# Designing a minibinder against a bacterial four helix bundle protein

The starting design is a 93-residue minibinder that rests its second and third helices against a four helix bundle protein from bacteria. Every structure and outcome here comes from computation rather than experiment.

Target sequence: MKTFRTFRLASKFYKLCRALPLKGTMRDQLLRAASSIALNLAEGRGKSSLKDQRRFFHIALGSLRECQAIFILEELEESPAYKVLDSLGAHLYRLIQNMQ

Starting binder sequence: SIKKIFKKLARAIKKILKESKKVPSNKRIKALLKSFLARVRKEKTKSPKLIRRYGQAIELLAAAFINQNPDADPKDIKRIVKAAIKVIDRLLK

Modelled complex:
């Protein structure tokens, strides 16, 4: 349930990123990093061992940090997408902590 | 001077890129670091707000590198973090 909710936030974030006024390579980098969050959440959910799940969730967290850096560099912190990204980070962090 | 500060920032980003060769690489993070370096080189105006933004970006990229390399040797990760902290400390002075 918590993984599904976090995945839904990642999907919402991706959709909001598509609407941002970004162009060229930075847009491509953002969209790839944003989709990587959702894909690694889905991949981790399918694993039977906590070690494998934790590994994929940490990779998702890294992709989230890439998105955060892009938002700062592009000065997009006031966008609704950034607020969703912040919430997504909190949910992902809790997922990782709950696996201990 | 502003030129000197951004020269040191560019050097720090290059050092993070160099240290990243010692761990499994993420092509997106390296490409993003290169894009960040290009932005730093274009920057003409220094302000406390801009310094905080660049510090945040460096910290986030170092954290992304750590998170995407969970099996990396802690010594290699520590060197990347130390490089980022040194740049942030220099920028805040």
């Amino acid at each position: 349930m918590k993984t599904f909710r976090t995945f839904r936030l990642a999907s919402k974030f991706y959709k909001l990123c598509r609407a941002l006024p970004l162009k060229g390579t930075m847009r491509d980098q953002l969209l790839r990093a944003a989709s990587s969050i959702a894909l690694n959440l889905a991949e981790g959910r399918g694993k039977s061992s906590l070690k494998d799940q934790r590994r994929f969730f940490h990779i998702a967290l890294g992709s989230l940090r890439e998105c955060q850096a892009i938002f700062i560099l592009e000065e997009l912190e006031e966008s609704p997408a950034y607020k969703v990204l912040d919430s997504l980070g909190a949910h992902l962090y809790r997922l990782i902590q709950n696996m201990q | 001077s502003i030129k000197k500060i951004f020269k040191k920032l560019a050097r720090a980003i290059k050092k993070i890129l160099k240290e990243s060769k010692k761990v499994p690489s993420n092509k997106r993070i390296k490409a993003l670091l290169k894009s960040f370096l290009a932005r730093v080189r274009k920057e003409k105006t220094k302000s406390p707000k801009l310094i905080r933004r660049y510090g945040q970006a460096i910290e986030l990229l170092a954290a992304a590198f750590i998170n995407q390399n969970p099996d990396a040797d802690p010594k290699d990760i520590k060197r990347i973090v130390k490089a980022a902290i040194k740049v942030i400390d220099r920028l805040l002075k």

The binder's Leu32, Phe36, Tyr54, Leu60 and Leu61 cover a nonpolar patch formed by the target's Met26, Ala69, Ile70 and Leu73. Further along helix 3, binder Ala64, Asn67 and Gln68 gather around target Gly62. Binder Arg28, Arg39 and Arg53 form salt bridges with target Glu66, Glu74 and Glu77 respectively, and binder Asp71 pairs with target Arg55.

Candidate 1. Once L60A is made, the binder is predicted to grip the target far more loosely than the starting design does. Leu60, on helix 3, lies against target Gln68 and Ala69, and the alanine variant has no reliable docked position. A lone methyl group probably leaves too much of that surface uncovered.

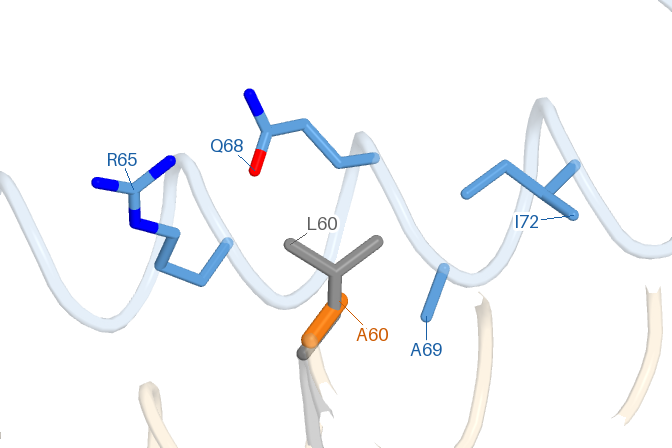
L60A beside target Gln68 and Ala69, with the old side chain gray, the new one orange and target residues blue. In every panel, a dashed line is a polar contact in that particular model; the text goes by what most predictions agree on, which may be fewer bonds.

Candidate 2. I29V is likely a wash. Valine is one carbon smaller but still meets target Glu66 from helix 2, so that carbon seems dispensable. Binder Gln68 also gains a hydrogen bond to the backbone of target Gly62. The starting design remains the current lead.

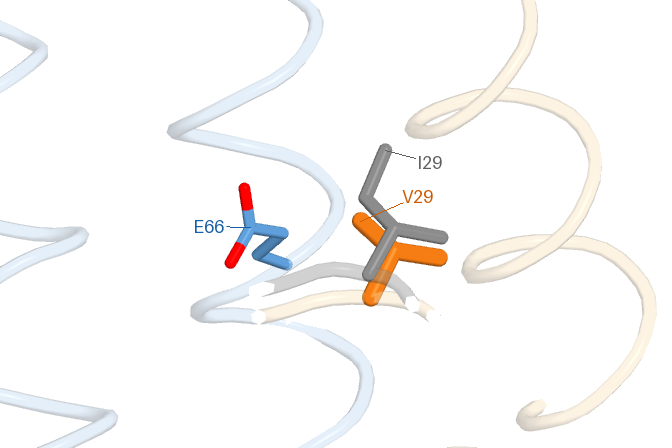
I29V beside target Glu66.

Candidate 3. Relative to the current lead, L32F is expected to reduce binding. Leu32, on helix 2, touches target Met26 and Ile70, and phenylalanine extends that reach to Gln29, Ala69 and Leu73. The hydrogen bond to target Gly62 appears again. Touching more residues need not mean fitting better, and the rigid ring may sit less comfortably than leucine.

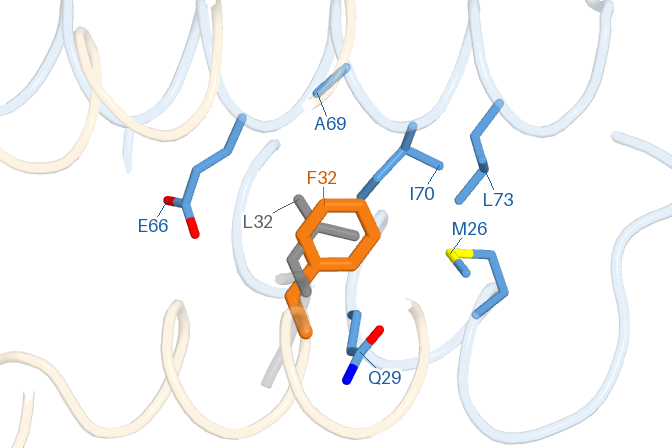
L32F among target Met26, Gln29, Ala69, Ile70 and Leu73.

Candidate 4. On this prediction, R53I would make binding much weaker. From helix 3, Arg53 pairs with target Glu77, donates a hydrogen bond to the backbone of Ile72, and leans on Ile72 and Glu75. Isoleucine can supply neither polar interaction, which may be why no convincing complex emerges.

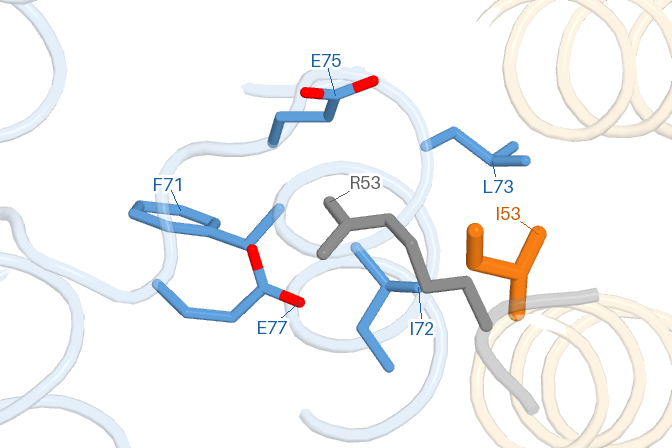
R53I overlaid on the earlier pose, near target Ile72, Glu75 and Glu77.

Candidate 5. With A64E in place, the modelled grip is far looser than the current lead's. Binder Ala64 sits directly against target Gly62, where the lack of a side chain lets the helices come close. Glutamate probably finds too little room, and it would bring negative charge near target Glu66. The binder's placement becomes uncertain.

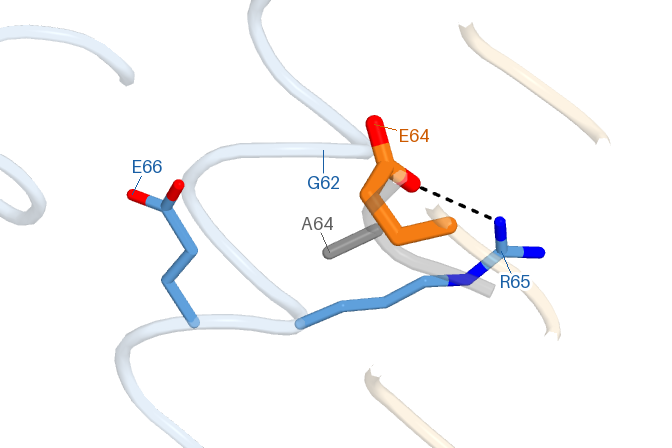
A64E facing target Gly62, Arg65 and Glu66.

Candidate 6. N67Y/P70V is likely a major setback. Asn67, on helix 3, rests on target Leu61 and Gly62, while Pro70 in the following loop only grazes target Arg55. The variant does not dock dependably. Tyrosine might crowd the helices, or losing proline might loosen the loop, but the effects cannot be separated.

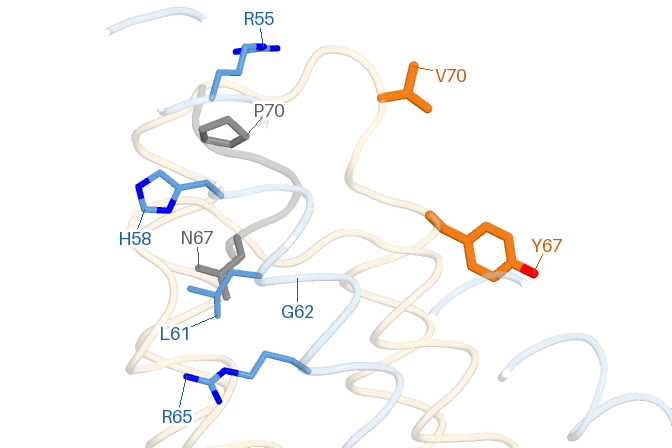
N67Y/P70V overlaid on the earlier pose, near target Arg55, Leu61 and Gly62.

Candidate 7. The predicted effect of L61Y is to reduce binding sharply. The binder's Leu61, on helix 3, meets the small Ala69 of the target, and tyrosine leaves no trustworthy bound arrangement. This nonpolar spot probably lacks space for a ring tipped with a hydroxyl.

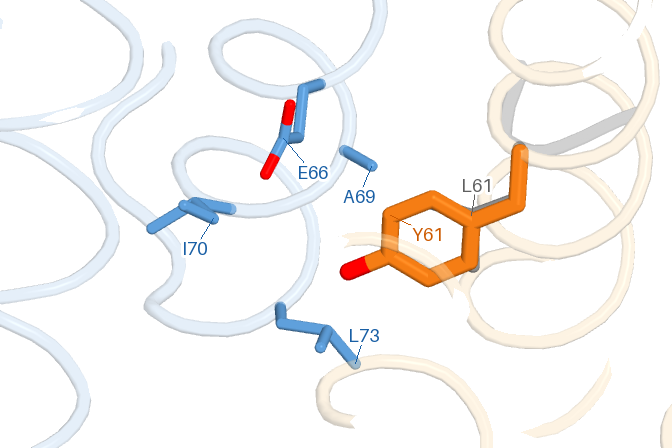
L61Y near target Ala69, Ile70 and Leu73.

Candidate 8. By this calculation, R28L/L61F would make binding far weaker, with no clear way for the chains to meet. Arg28, on helix 2, lies along target Arg32 and Ala33, hydrogen bonds to Ser63 and pairs with Glu66. Leucine gives up those polar links, while phenylalanine again puts a ring opposite target Ala69. Either mutation could be responsible.

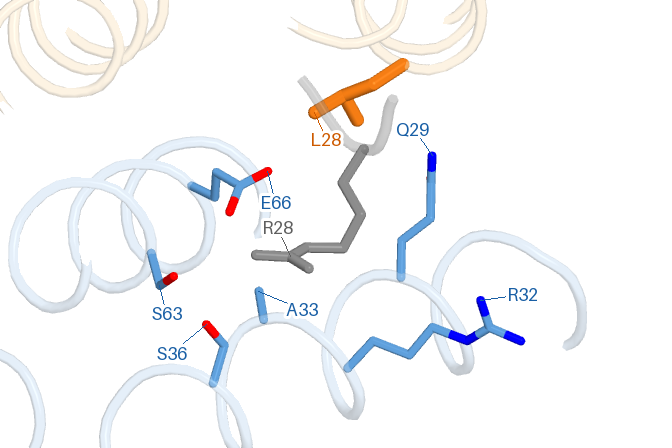
R28L overlaid on the earlier pose, near target Arg32, Ala33, Ser63 and Glu66.

Candidate 9. Once R53H is made, the binder is expected to hold on much more loosely than the current lead. As with isoleucine, its position is unresolved. Histidine is polar but short and mostly neutral, which suggests that engaging both target Glu77 and the Ile72 backbone takes arginine's length and charge.

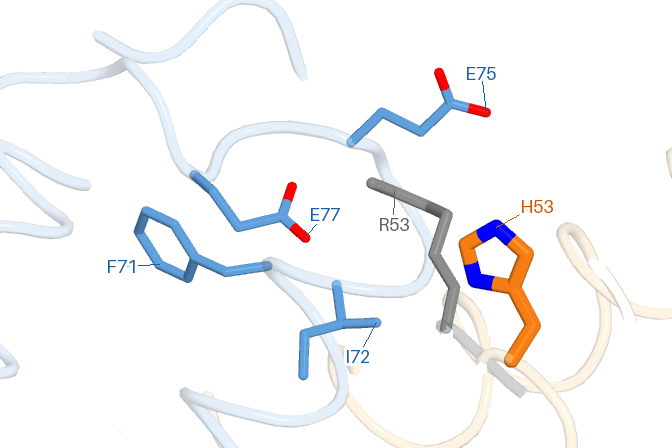
R53H overlaid on the earlier pose, near target Ile72, Glu75 and Glu77.

Candidate 10. Q56V is likely neither a gain nor a loss. Glutamine and valine both touch target Ile72 from helix 3, and binder Gln68 again bonds to the backbone of target Gly62. The amide of Gln56 seems to contribute little. The mutation is not kept.

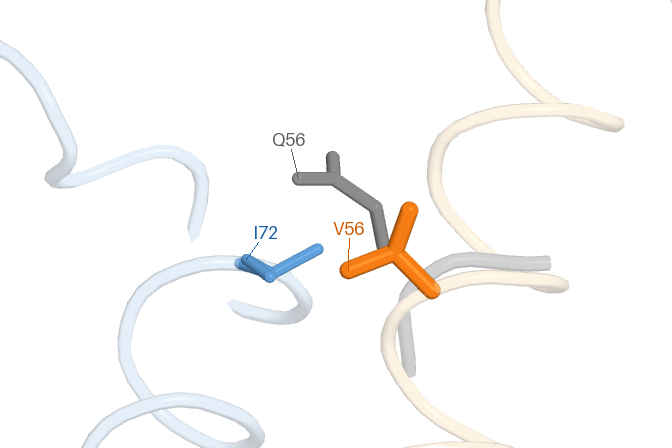
Q56V beside target Ile72.

Candidate 11. What R39K/L60W does to computed binding is reduce it greatly, leaving the docking in doubt. Binder Arg39 pairs with target Glu74, and Leu60 covers target Gln68 and Ala69. Lysine keeps the charge with less reach, whereas tryptophan adds considerable bulk. Crowding is plausible, though neither mutation is tested alone.

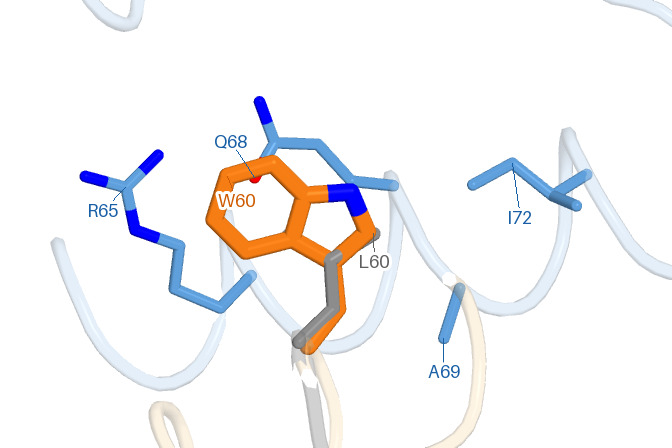
L60W near target Arg65, Gln68, Ala69 and Ile72.

Candidate 12. On this prediction, A64L would make binding much weaker. The close contact between binder Ala64 and target Gly62 gives way to a poorly defined complex. Since uncharged leucine shares glutamate's fate, size is the likeliest common problem.

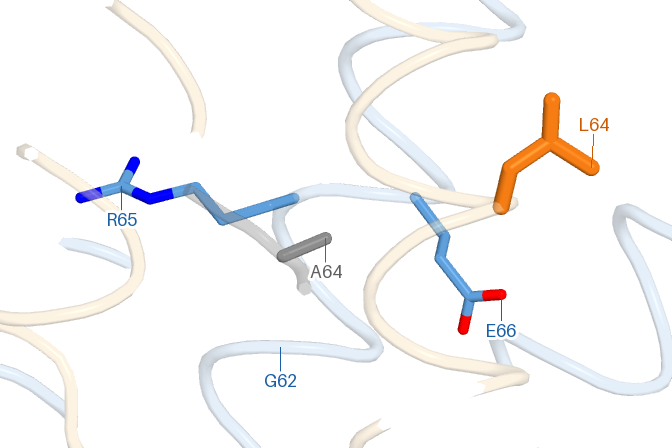
A64L overlaid on the earlier pose, facing target Gly62, Arg65 and Glu66.

Candidate 13. With Q56R made, the binder is predicted to grip more tightly than the current lead. Arginine lies against target Ile72 just as glutamine does. Binder Gln68 gains its bond to the backbone of target Gly62, but that also occurs in candidates that do not improve, so the contacts leave the gain unexplained. Q56R is carried forward as the current lead.

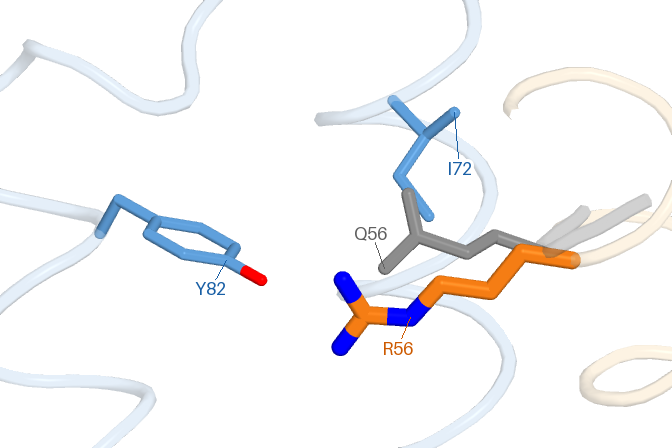
Q56R with target Ile72 and Tyr82.

Candidate 14. A31L/S35I is likely an improvement. On helix 2, Ala31 only brushes target Gln29, and Ser35 hardly reaches Met26 and Gln29. Leu31 now settles against target Thr25 and Gln29, and Ile35 against Met26. Binder Leu32 also picks up target Glu66, while Arg28 loses its hydrogen bond to target Ser63. The larger nonpolar side chains probably fill a loosely covered edge, though their separate contributions are unknown. Both join Q56R in the current lead.

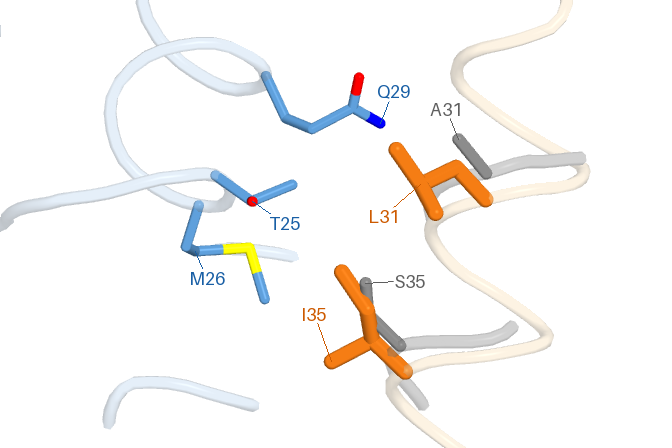
A31L/S35I beside target Thr25, Met26 and Gln29.

Candidate 15. Relative to the current lead, N26R is expected to reduce binding greatly. Neither asparagine nor arginine keeps a consistent contact with the target from this binder loop, so the interface offers no explanation. Asparagine often supports turns and helix starts, and it may do so here.

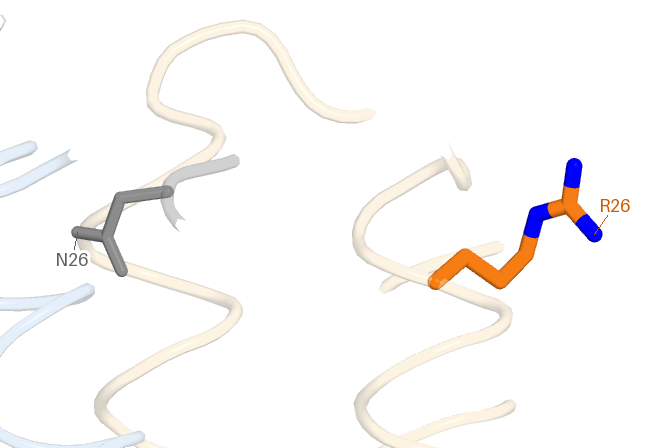
N26R, with the earlier binder overlaid on the new pose.

Candidate 16. As modelled, F36V would make binding stronger. Valine keeps phenylalanine's contact with target Leu73 from helix 2. Binder Arg53 regains a touch on target Glu75, while Leu31 leaves target Thr25, Leu60 leaves target Arg65, and Arg28 loses a backbone hydrogen bond to target Gln29. These shifts do not clearly explain the gain, although a smaller side chain may let the helices settle more easily. F36V joins the current lead.

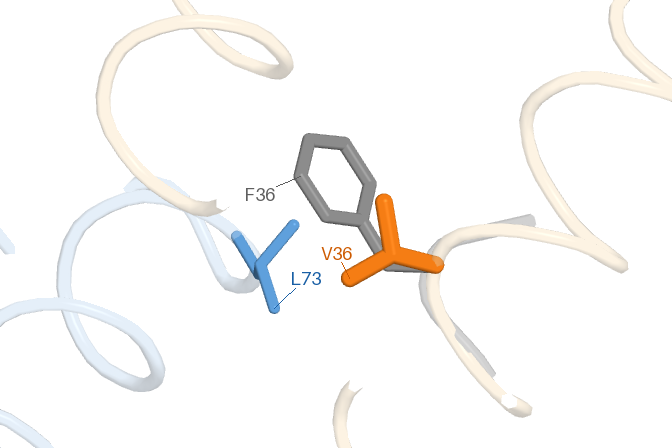
F36V beside target Leu73.

Candidate 17. Once N26Y is made, the predicted grip is looser than the current lead's. Binder Asn26 now just skims target Glu66, and tyrosine finds no lasting contact. As with arginine, the cost may lie in the shape of the binder's own loop.

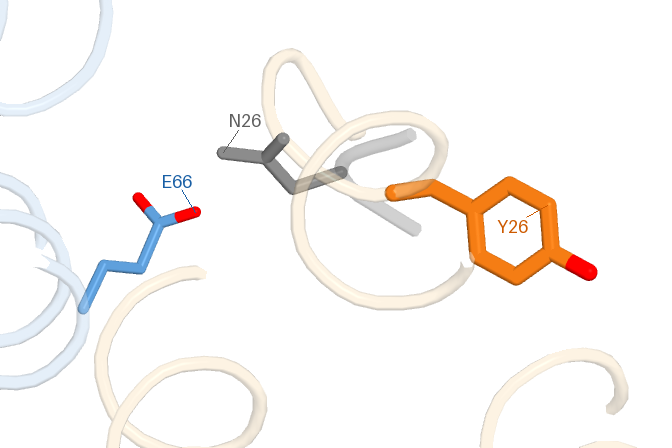
N26Y near target Glu66.

Candidate 18. A57R is likely a severe setback. Ala57, on helix 3, tucks against target Leu73, and the arginine variant cannot be placed with confidence. A long, charged side chain is probably hard to accommodate against this nonpolar patch.

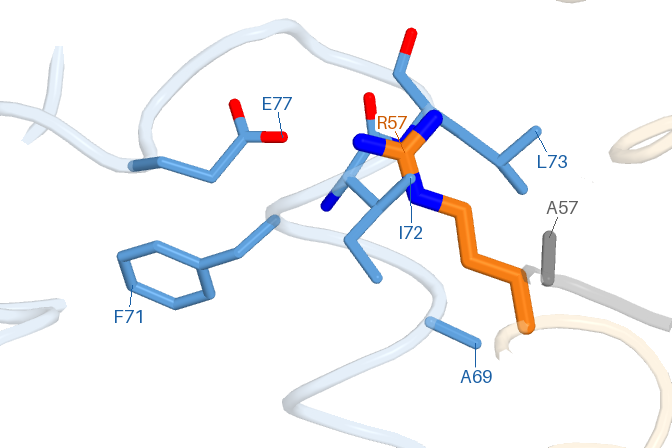
A57R overlaid on the earlier pose, near target Ala69, Ile72 and Leu73.

The best design overall is candidate 16, which carries A31L/S35I/F36V/Q56R. It is predicted to bind far better than the starting design, and its interface is modelled with confidence.

Final binder sequence: SIKKIFKKLARAIKKILKESKKVPSNKRIKLLLKIVLARVRKEKTKSPKLIRRYGRAIELLAAAFINQNPDADPKDIKRIVKAAIKVIDRLLK

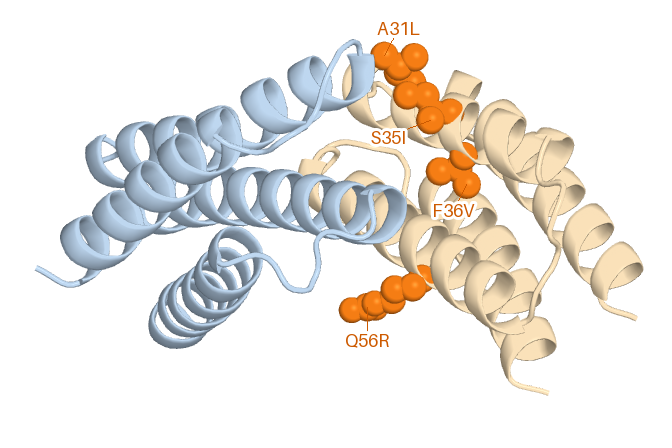
The final complex, with the target pale blue, the binder pale orange and the A31L/S35I/F36V/Q56R side chains as orange spheres.

Against this target, the predictions favor aliphatic side chains over the patch around Met26, Ala69, Ile70 and Leu73. In the binder, that means leucines at 32, 60 and 61, valine at 36, and the Leu31 and Ile35 pair at the edge. Alanine is favored where the chains come close, at binder position 64 opposite target Gly62 and at 57 opposite target Leu73.

Around that core, the predictions favor a long, positive arginine at binder position 53, reaching target Glu77 and the Ile72 backbone, and another at 56. The best design also keeps binder Arg28, Arg39 and Asp71 paired with target Glu66, Glu74 and Arg55, and binder Gln68 hydrogen bonded to target Gly62, Ser63 and Glu66, though no candidate isolates their value.

The predictions argue against aromatic rings at binder positions 32 and 61, bulky side chains at 57 and 64, shortening Leu60 or Arg53, and replacing Asn26 with a large residue, even though it scarcely meets the target.